Target, a transcriptional regulatory protein from Roseobacteraceae: MRTVAEVDEDVVGRKLFPASIGIFAARDYLDRMLPKAGPKGQGLQWIGYGPVTQLLERVRNSPYPEARIRHSIPDPEMHMHLARAGAGMAILPGWAADVFPELQRVPGTTLDESRSIWVLLHSDLRRVRRVRVFVDYLCAALLERRAAFIGT

Starting binder, a 69-residue minibinder: HYSLKEALKKGFIPLAIIDDNSIDLSNAEYILSIYADLFDEDDEESKKKFPEIVDKAIKKLMLNTIYSN

Co-folded model of the target and the binder:
């Protein structure tokens, strides 16, 4: 455990490890479209999820800022399905290519590790034995799975 | 139902969330509803529930990496 932080007067937090986001596409899509793309992603497409404003900043900061945003998919399962089916590039959890073999990280991109897993606890409960036992179990289970949150 | 702060203060559960140093508690309220019953039992019965509850929480956190809010 790296740090204990005070989130609020009554809440303490422990920062564990990153939960990464990356830019992914189906290998099939990249094989077809990446050789034809312009140097800023012209001709490629983004599969949008959620509010366009959050997506615009990530697109702007990517190597492919000139690829058009085609959709604004509200459903997580459909968004992932479109990415796996080769409909375009998508911003996905870092585990996406580890779980789905048809996906890969888009060349020239890296995982975004700016967000982390935290465990929160009311400060009054730090000395309560049954709470401490649960927190220890939860943290150990999270740490065992950290590679899945970080991804490759 | 309880807000995250009220539930934490009453000792219902600790929580795991995803945040970028500016903690947003909105997702944590969702996780709280899953764990409310953890401490109804004695210590040994509660420990038997840890694997199922924690596995569910971790799977939800993995989805919430991008699909929260």
């Amino acid at each position: 455990m790296r740090t204990v932080a005070e989130v609020d007067e009554d809440v303490v937090g422990r920062k564990l490890f990153p939960a990464s986001i990356g830019i992914f596409a189906a290998r099939d899509y990249l094989d077809r479209m990446l050789p034809k793309a312009g140097p800023k992603g012209q001709g490629l497409q983004w599969i949008g999820y959620g509010p366009v404003t959050q997506l615009l900043e990530r697109v702007r900061n990517s190597p492919y800022p000139e690829a058009r945003i085609r959709h604004s998919i509200p459903d997580p399962e459909m968004h992932m399905h479109l990415a796996r089916a080769g409909a375009g590039m998508a911003i996905l959890p870092g585990w996406a290519a580890d779980v789905f073999p048809e996906l890969q990280r888009v060349p020239g991109t890296t995982l975004d590790e700016s967000r982390s897993i935290w465990v929160l606890l009311h400060s009054d409960l730090r000395r309560v034995r049954r709470v401490r036992v649960f927190v220890d179990y939860l943290c150990a289970a999270l740490l065992e799975r950290r590679a899945a949150f970080i991804g490759t | 139902h309880y807000s995250l702060k009220e539930a934490l203060k009453k000792g219902f559960i600790p929580l795991a969330i995803i945040d970028d140093n500016s903690i947003d508690l909105s997702n944590a309220e969702y996780i709280l509803s899953i764990y409310a019953d953890l401490f109804d039992e004695d210590d040994e019965e509660s420990k038997k529930k840890f694997p199922e509850i924690v596995d569910k929480a971790i799977k939800k956190l993995m989805l919430n990496t991008i699909y929260s809010n």

All structures and binding effects described here are computed predictions, and none has been measured experimentally.

## Variant 1: F50L

F50L is predicted to be harmful. In the binder's second helix, F50 rests against target V133, F134 and Y137, whereas leucine reaches only the two aromatic residues. Backbone hydrogen bonds from binder F39 and E41 to target R130 also disappear. A flat ring may suit this aromatic surface better than a smaller, branched side chain. The starting design remains the baseline.

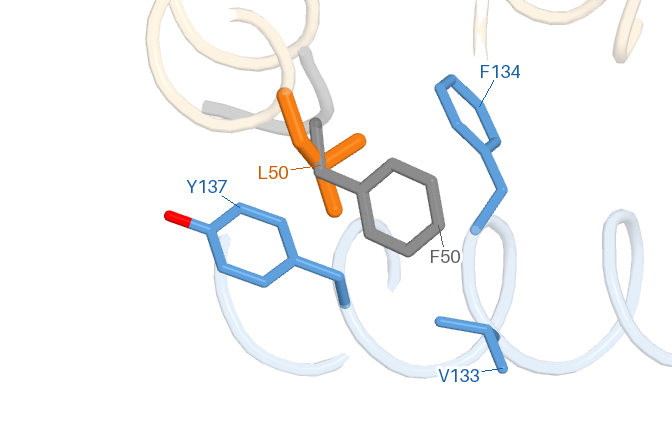
F50L beside target V133, F134 and Y137, with the old side chain in gray, the new one in orange and target residues in blue. Dashes in these pictures mark polar contacts in a single prediction; the description keeps to bonds found in a majority of the models.

## Variant 2: K9L + D43L + F50W

Together, K9L + D43L + F50W are predicted to be harmless, with no clear gain, and are not kept. Tryptophan preserves the packing of F50 on target V133, F134 and Y137. Binder loop residue 43 trades its salt bridge with target R130 for nonpolar contact, while position 9 only grazes target H122 either way. Individual effects could be offsetting one another.

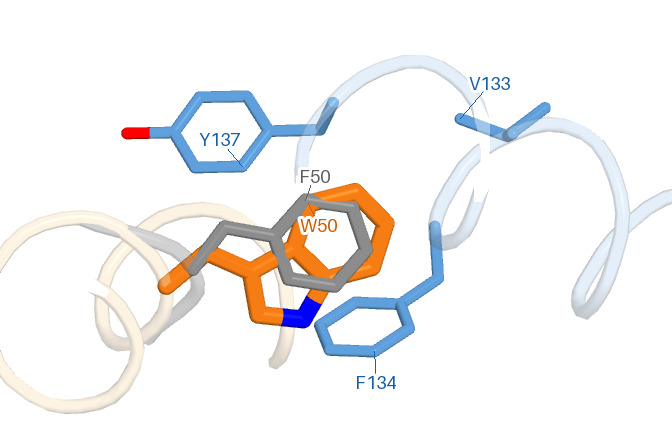
F50W with target V133, F134 and Y137.

## Variant 3: I23K

I23K leaves predicted binding about the same. The binder's loop isoleucine touches target V7 and W118, and lysine retains only W118. Its long hydrocarbon stem can plausibly stand in for part of the isoleucine, and a new contact between binder I18 and target L120 may offset losses at target F134 and R130. The baseline is unchanged.

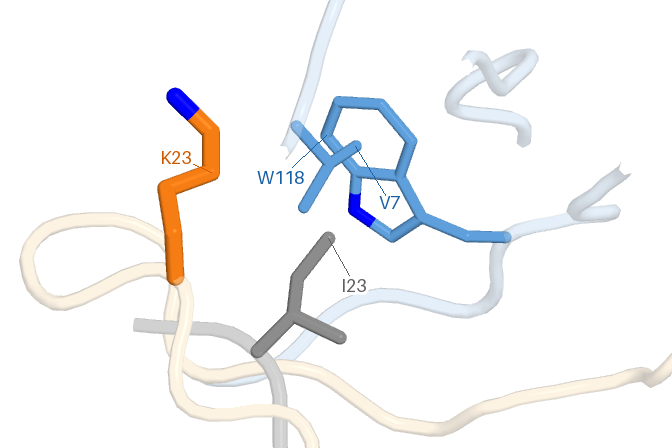
I23K near target V7 and W118, with the old binder laid onto the new pose.

## Variant 4: I17N

I17N is predicted to be very harmful and is discarded. Both residues, in the binder's first strand, make only marginal contact around target S116 and I117, so direct contacts explain little. Elsewhere, binder L8 loses target V11, and binder T65 loses target A19 and P93. Asparagine is polar and favors strands less than isoleucine does, so it may unsettle the structure that positions these residues.

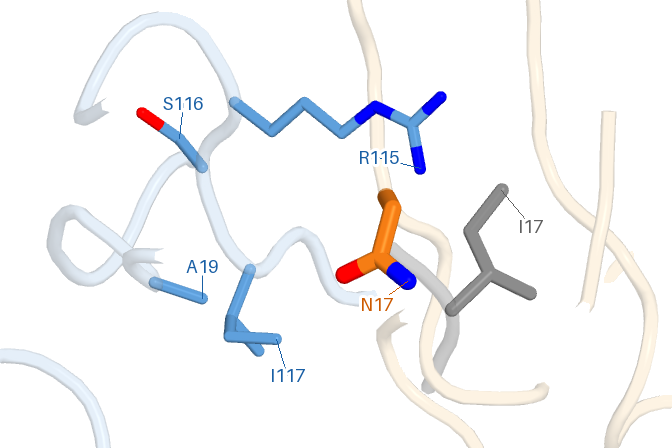
I17N near target A19, R115, S116 and I117, with the old binder laid onto the new pose.

## Variant 5: P51V

The prediction for P51V is essentially no change. In the second helix, P51 contacts target Y137, and valine extends this to A141 and R145. The pose also shifts: binder F39 leaves target R130 for V133 and Y137, and binder L38 loses target F134. The rearrangement appears to exchange contacts without a net benefit, and proline stays.

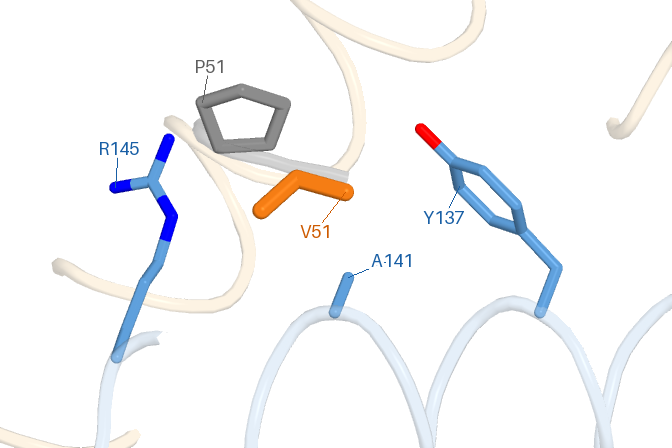
P51V with target Y137, A141 and R145, with the old binder laid onto the new pose.

## Variant 6: G11D + L15K + F39L

The combination G11D + L15K + F39L is predicted to be harmful. In the binder's first strand, K15 forms a backbone hydrogen bond with target L120, an interaction that does not use its charge. In the loops, D11 makes no stable target contact, and L39 keeps the backbone bond to target R130 but loses the packing that phenylalanine provided. No single substitution can be blamed, and none is retained.

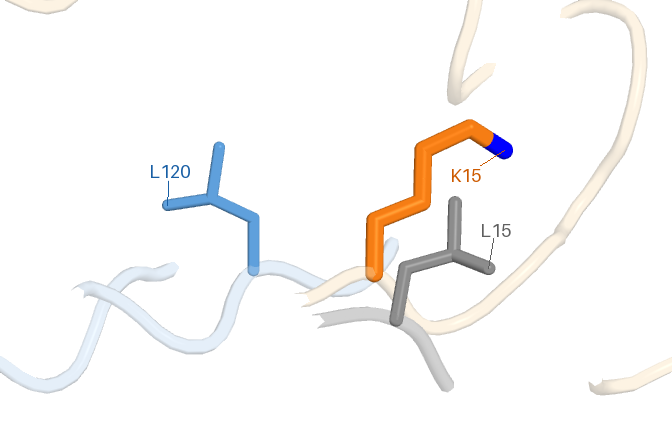
L15K beside target L120.

## Variant 7: A16I

A16I is also predicted to be harmful, so the baseline stands. Alanine, in the first strand, only brushes target W118, while isoleucine reaches target L138. The added hydrophobic contact does not explain the result. One possibility is that the bulkier side chain interferes with the way this strand lies against the target.

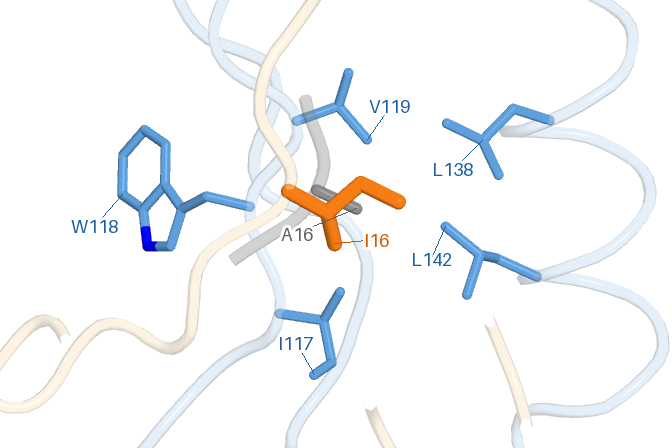
A16I among target I117, W118, V119, L138 and L142.

## Variant 8: F50Y

F50Y is predicted to be helpful and becomes the new baseline. Tyrosine keeps an aromatic ring on target F134 and Y137, although it gives up V133. Nearby, binder F39 releases target R130, binder D37 forms a salt bridge with that arginine, and binder E41 pairs with target R129. Binder D20 also gains a hydrogen bond to the backbone of target S116.

No target partner is evident for the new hydroxyl, so the benefit may come from these surrounding adjustments. Because leucine also lost V133, that contact alone is unlikely to explain the earlier F50L result.

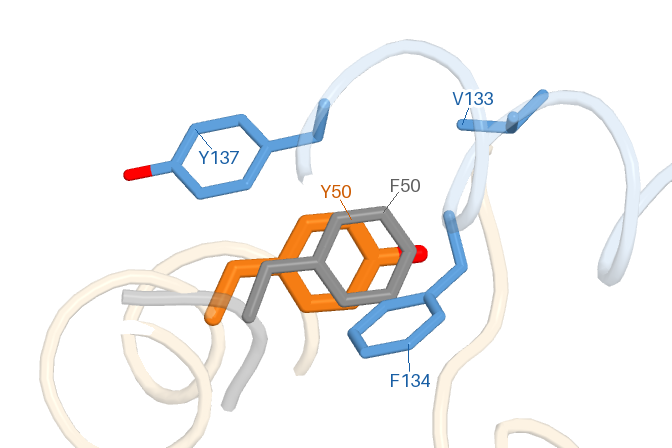
F50Y with target V133, F134 and Y137.

## Variant 9: Y50R

Y50R is predicted to be severely harmful. Tyrosine lies against target F134 and Y137, but with arginine the complex cannot be modelled with confidence, so no new contacts can be assigned. A flexible, charged side chain is presumably a poor replacement for a ring here. Y50 is retained.

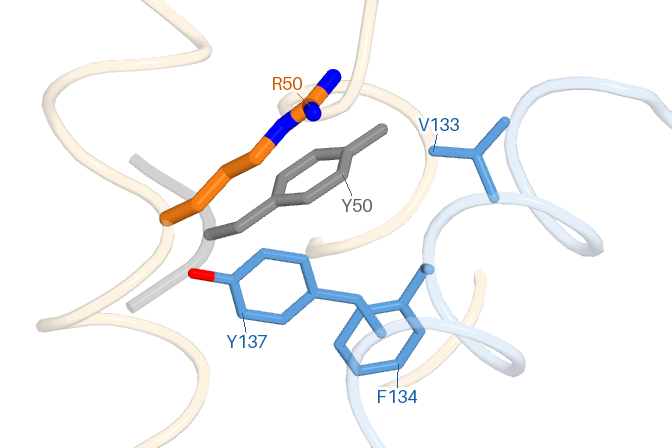
Y50R with target V133, F134 and Y137.

## Variant 10: A16K + I18G + E29N

A strongly harmful effect is predicted for A16K + I18G + E29N, and the set is dropped. Binder positions 16 and 18 keep their backbone hydrogen bonds to target W118 and S116, respectively, but glycine removes the side chain that packed on W118. In the second strand, N29 loses the faint target contacts of E29. The binder's first helix also loses its hold on target D8, V11 and L120.

Glycine could both leave a gap and loosen the strand, although its effect is not isolated. Intact backbone pairing is evidently not enough to preserve predicted binding.

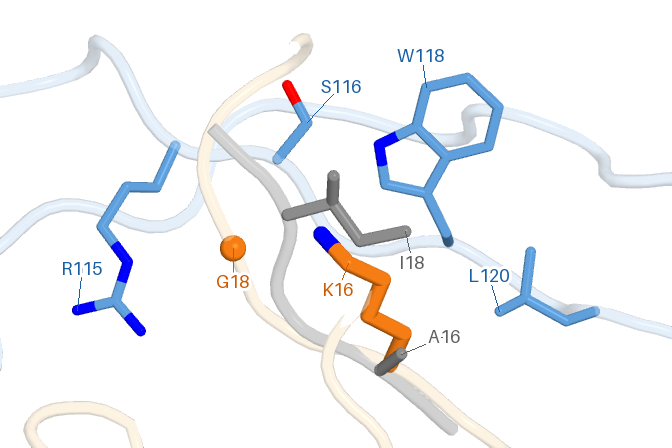
A16K + I18G with target R115, S116, W118 and L120.

## Variant 11: P14V

P14V is predicted to be helpful and is carried forward alongside F50Y. Both residues pair through the backbone with target L120, but valine lacks proline's packing on that residue, and binder D20 loses a salt bridge with target K15. The contacts therefore do not account for the gain. Valine favors extended conformations and restores a backbone NH, which may make the binder's first strand more regular.

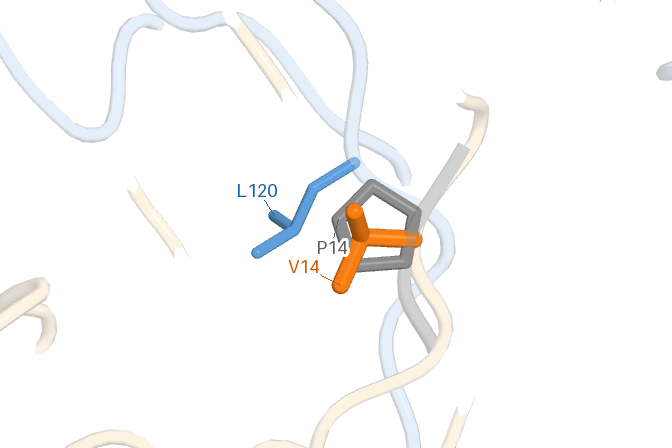
P14V beside target L120.

## Variant 12: Y67Q

Y67Q is predicted to be harmless but brings no advantage, and is not adopted. Near the binder's C terminus, Y67 packs against target Y49 and H79, whereas glutamine merely skims P76. Binder I66 gains target P76 while losing L92. The tyrosine contacts thus seem dispensable in this background.

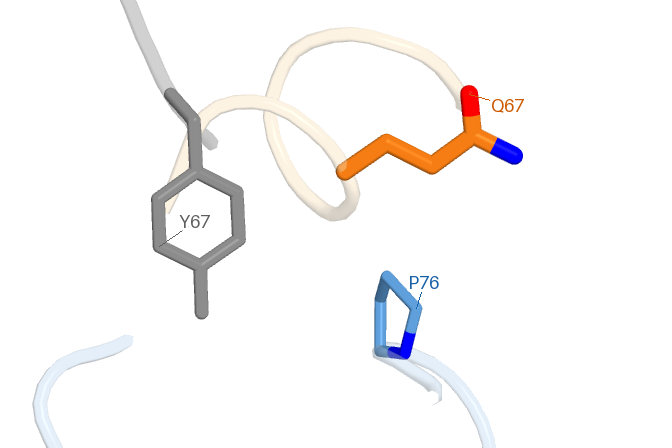
Y67Q near target P76, with the old binder laid onto the new pose.

## Variant 13: L15D

For L15D, the predicted effect is very harmful. Leucine in the first strand packs on target V119, which aspartate scarcely reaches. The pose shifts, with binder I13 and I34 losing target F134 and binder I23 losing target W118, although other contacts form. A short, charged side chain is probably costly against this nonpolar surface. That reading also fits the earlier setback with the combination containing L15K. Leucine stays in the baseline.

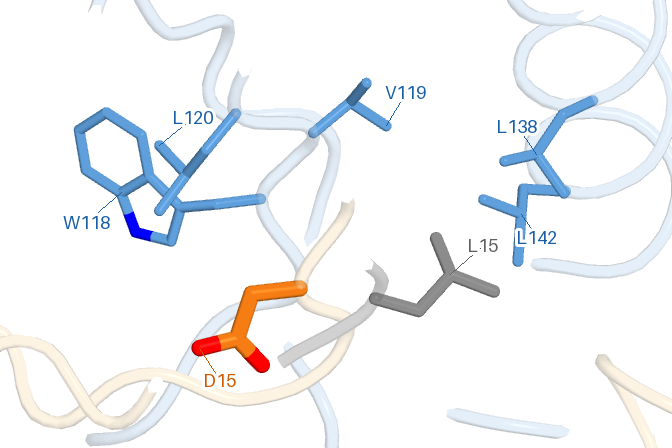
L15D among target W118, V119, L120, L138 and L142.

## Variant 14: E41D

E41D makes no appreciable predicted difference and is not kept. The binder's loop glutamate forms a salt bridge with target R129 and lies against R130 and V133. The shorter aspartate keeps only a glancing contact with R130. New packing of binder Y50 on target V133 and binder V54 on target F134 may compensate, or the salt bridge may simply contribute little.

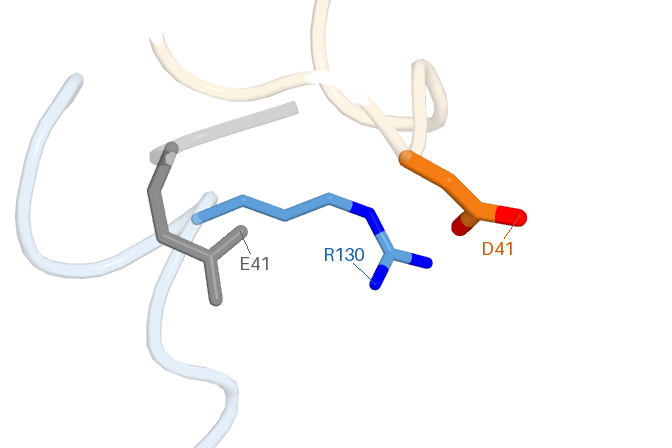
E41D near target R130, with the old binder laid onto the new pose.

## Variant 15: N69H

N69H is predicted to be harmless, and the baseline is unchanged. The binder's last residue makes only slight contact, with target Q54 as asparagine and with target P51 as histidine. With so little engagement, this position probably has little influence on the interface.

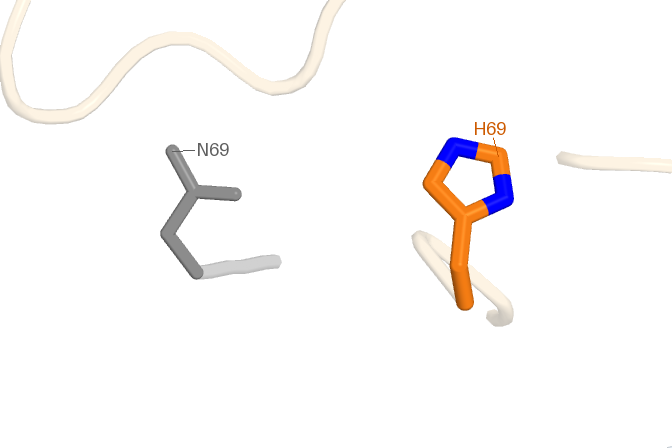
N69H, with the old binder laid onto the new pose and no target residue close enough to be drawn.

## Variant 16: D37N + L61I + I66V

D37N + L61I + I66V is predicted to be a helpful combination, and all three substitutions join the baseline. Binder loop residue 37 exchanges its salt bridge with target R130 for a hydrogen bond. In the second helix, I61 keeps leucine's contacts with target I117, L142 and F149. In the C-terminal loop, V66 retains target L92 and P93 and touches I21 in place of I91. Binder I17 also gains packing on target I117. These conservative changes may refine the fit, but the credit cannot be divided among them.

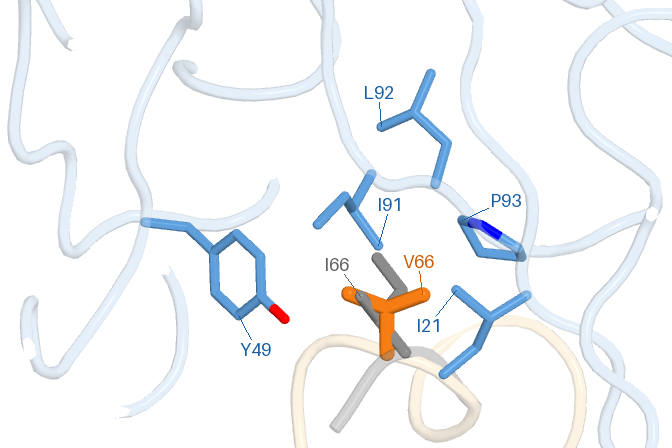
I66V among target I21, Y49, I91, L92 and P93.

## Variant 17: D55K

Despite reversing a charge, D55K is predicted to be neutral. Neither side chain at this second-helix position makes a persistent target contact in the comparison. The salt bridge between binder D55 and target R145 in the starting design therefore seems unnecessary here. Aspartate is retained.

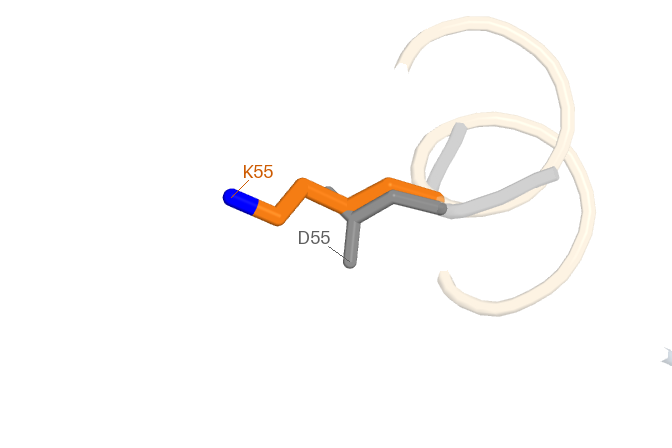
D55K, with no target residue close enough to be drawn.

## Variant 18: P51M

P51M is predicted to be helpful and enters the baseline. Proline now makes only slight contact with target Y137, whereas methionine packs against Y137, L138, A141 and L142. Binder A36 also gains target F134, while salt bridges from binder K5 to target D8 and from binder E29 to target R115 are lost.

The long, flexible, nonpolar side chain appears to fill the surface along this target helix. Valine also removed the proline, in an earlier background, but reached neither target leucine and gave no gain. This suggests that reach matters more than proline removal alone.

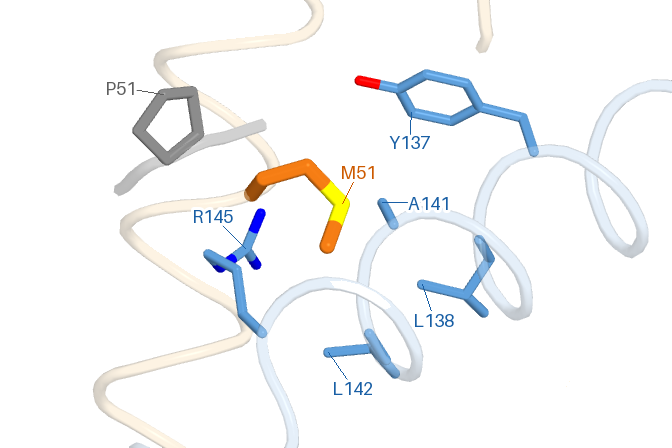
P51M with target Y137, L138, A141, L142 and R145, with the old binder laid onto the new pose.

## Variant 19: Y50R

In the updated background, Y50R is again predicted to be very harmful. Tyrosine now only grazes target F134, and arginine actually packs on both F134 and Y137, so the local contacts do not explain the loss. Farther away, binder I17, D20 and I23 lose their packing on target I117, R115 and V7, respectively. The aromatic residue may help hold the binder in shape, or arginine's charge may be poorly accommodated. The substitution is rejected.

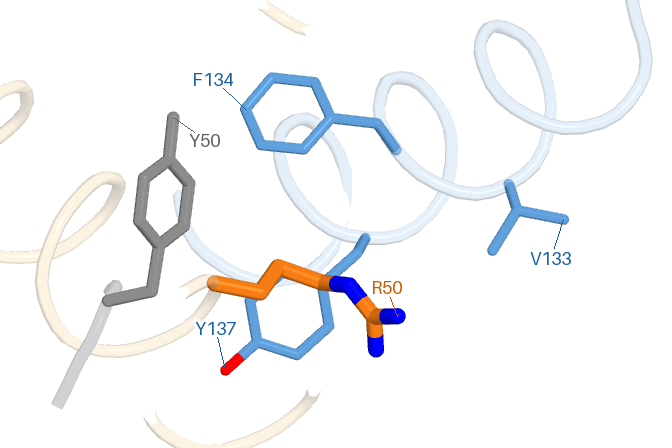
Y50R with target V133, F134 and Y137.

## Overall best design

The best design is variant 18, which carries P14V + D37N + F50Y + P51M + L61I + I66V. It is predicted to bind much better than the starting design, and its interface is modelled with confidence.

Final sequence: HYSLKEALKKGFIVLAIIDDNSIDLSNAEYILSIYANLFDEDDEESKKKYMEIVDKAIKKIMLNTVYSN

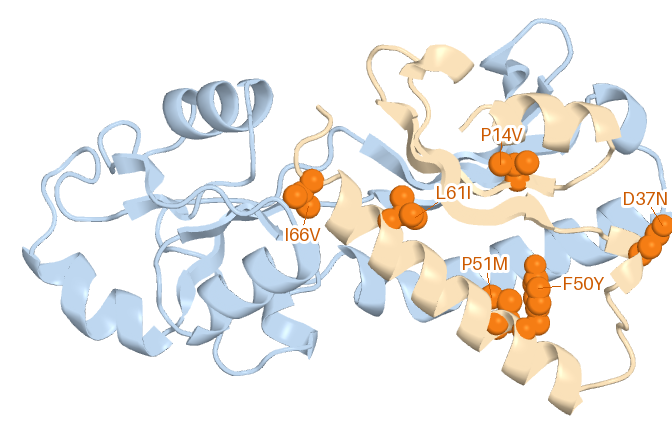
The whole final complex, with the target in pale blue, the binder in pale orange and side chains that differ from the start as orange spheres.

## What the predictions favor

The predictions favor a binder strand that pairs with the target's strand, with binder V14, A16 and I18 bonded through the backbone to target L120, W118 and S116. Valine is preferred over proline at binder position 14, and alanine over isoleucine at 16. Positions 15 and 17 favor hydrophobic side chains, facing target V119 and I117, and aspartate at 15 or asparagine at 17 should be avoided. Keeping isoleucine at 18 is prudent, although glycine was tried only in combination.

Alongside this strand, the models favor nonpolar coverage of the target's helical surface. Binder I13, I34, A36 and F39 gather around target F134, and binder M51 spans target Y137, L138, A141 and L142. Binder V54, I58 and M62 continue the surface toward target F149 and W95, and binder V66 sits by target P93. Position 51 benefits from a long hydrophobic side chain. Position 50 favors an aromatic residue, tyrosine in particular, even though it has little direct target contact in the final model. Leucine there is unfavorable, and arginine strongly so.

Binder positions 23, 41, 55, 67 and 69 tolerate the substitutions tried, and several salt bridges can be lost without a net predicted penalty. Added contacts are no guarantee of improvement, and the predictions favor those that leave the paired strand and its hydrophobic neighbors in place.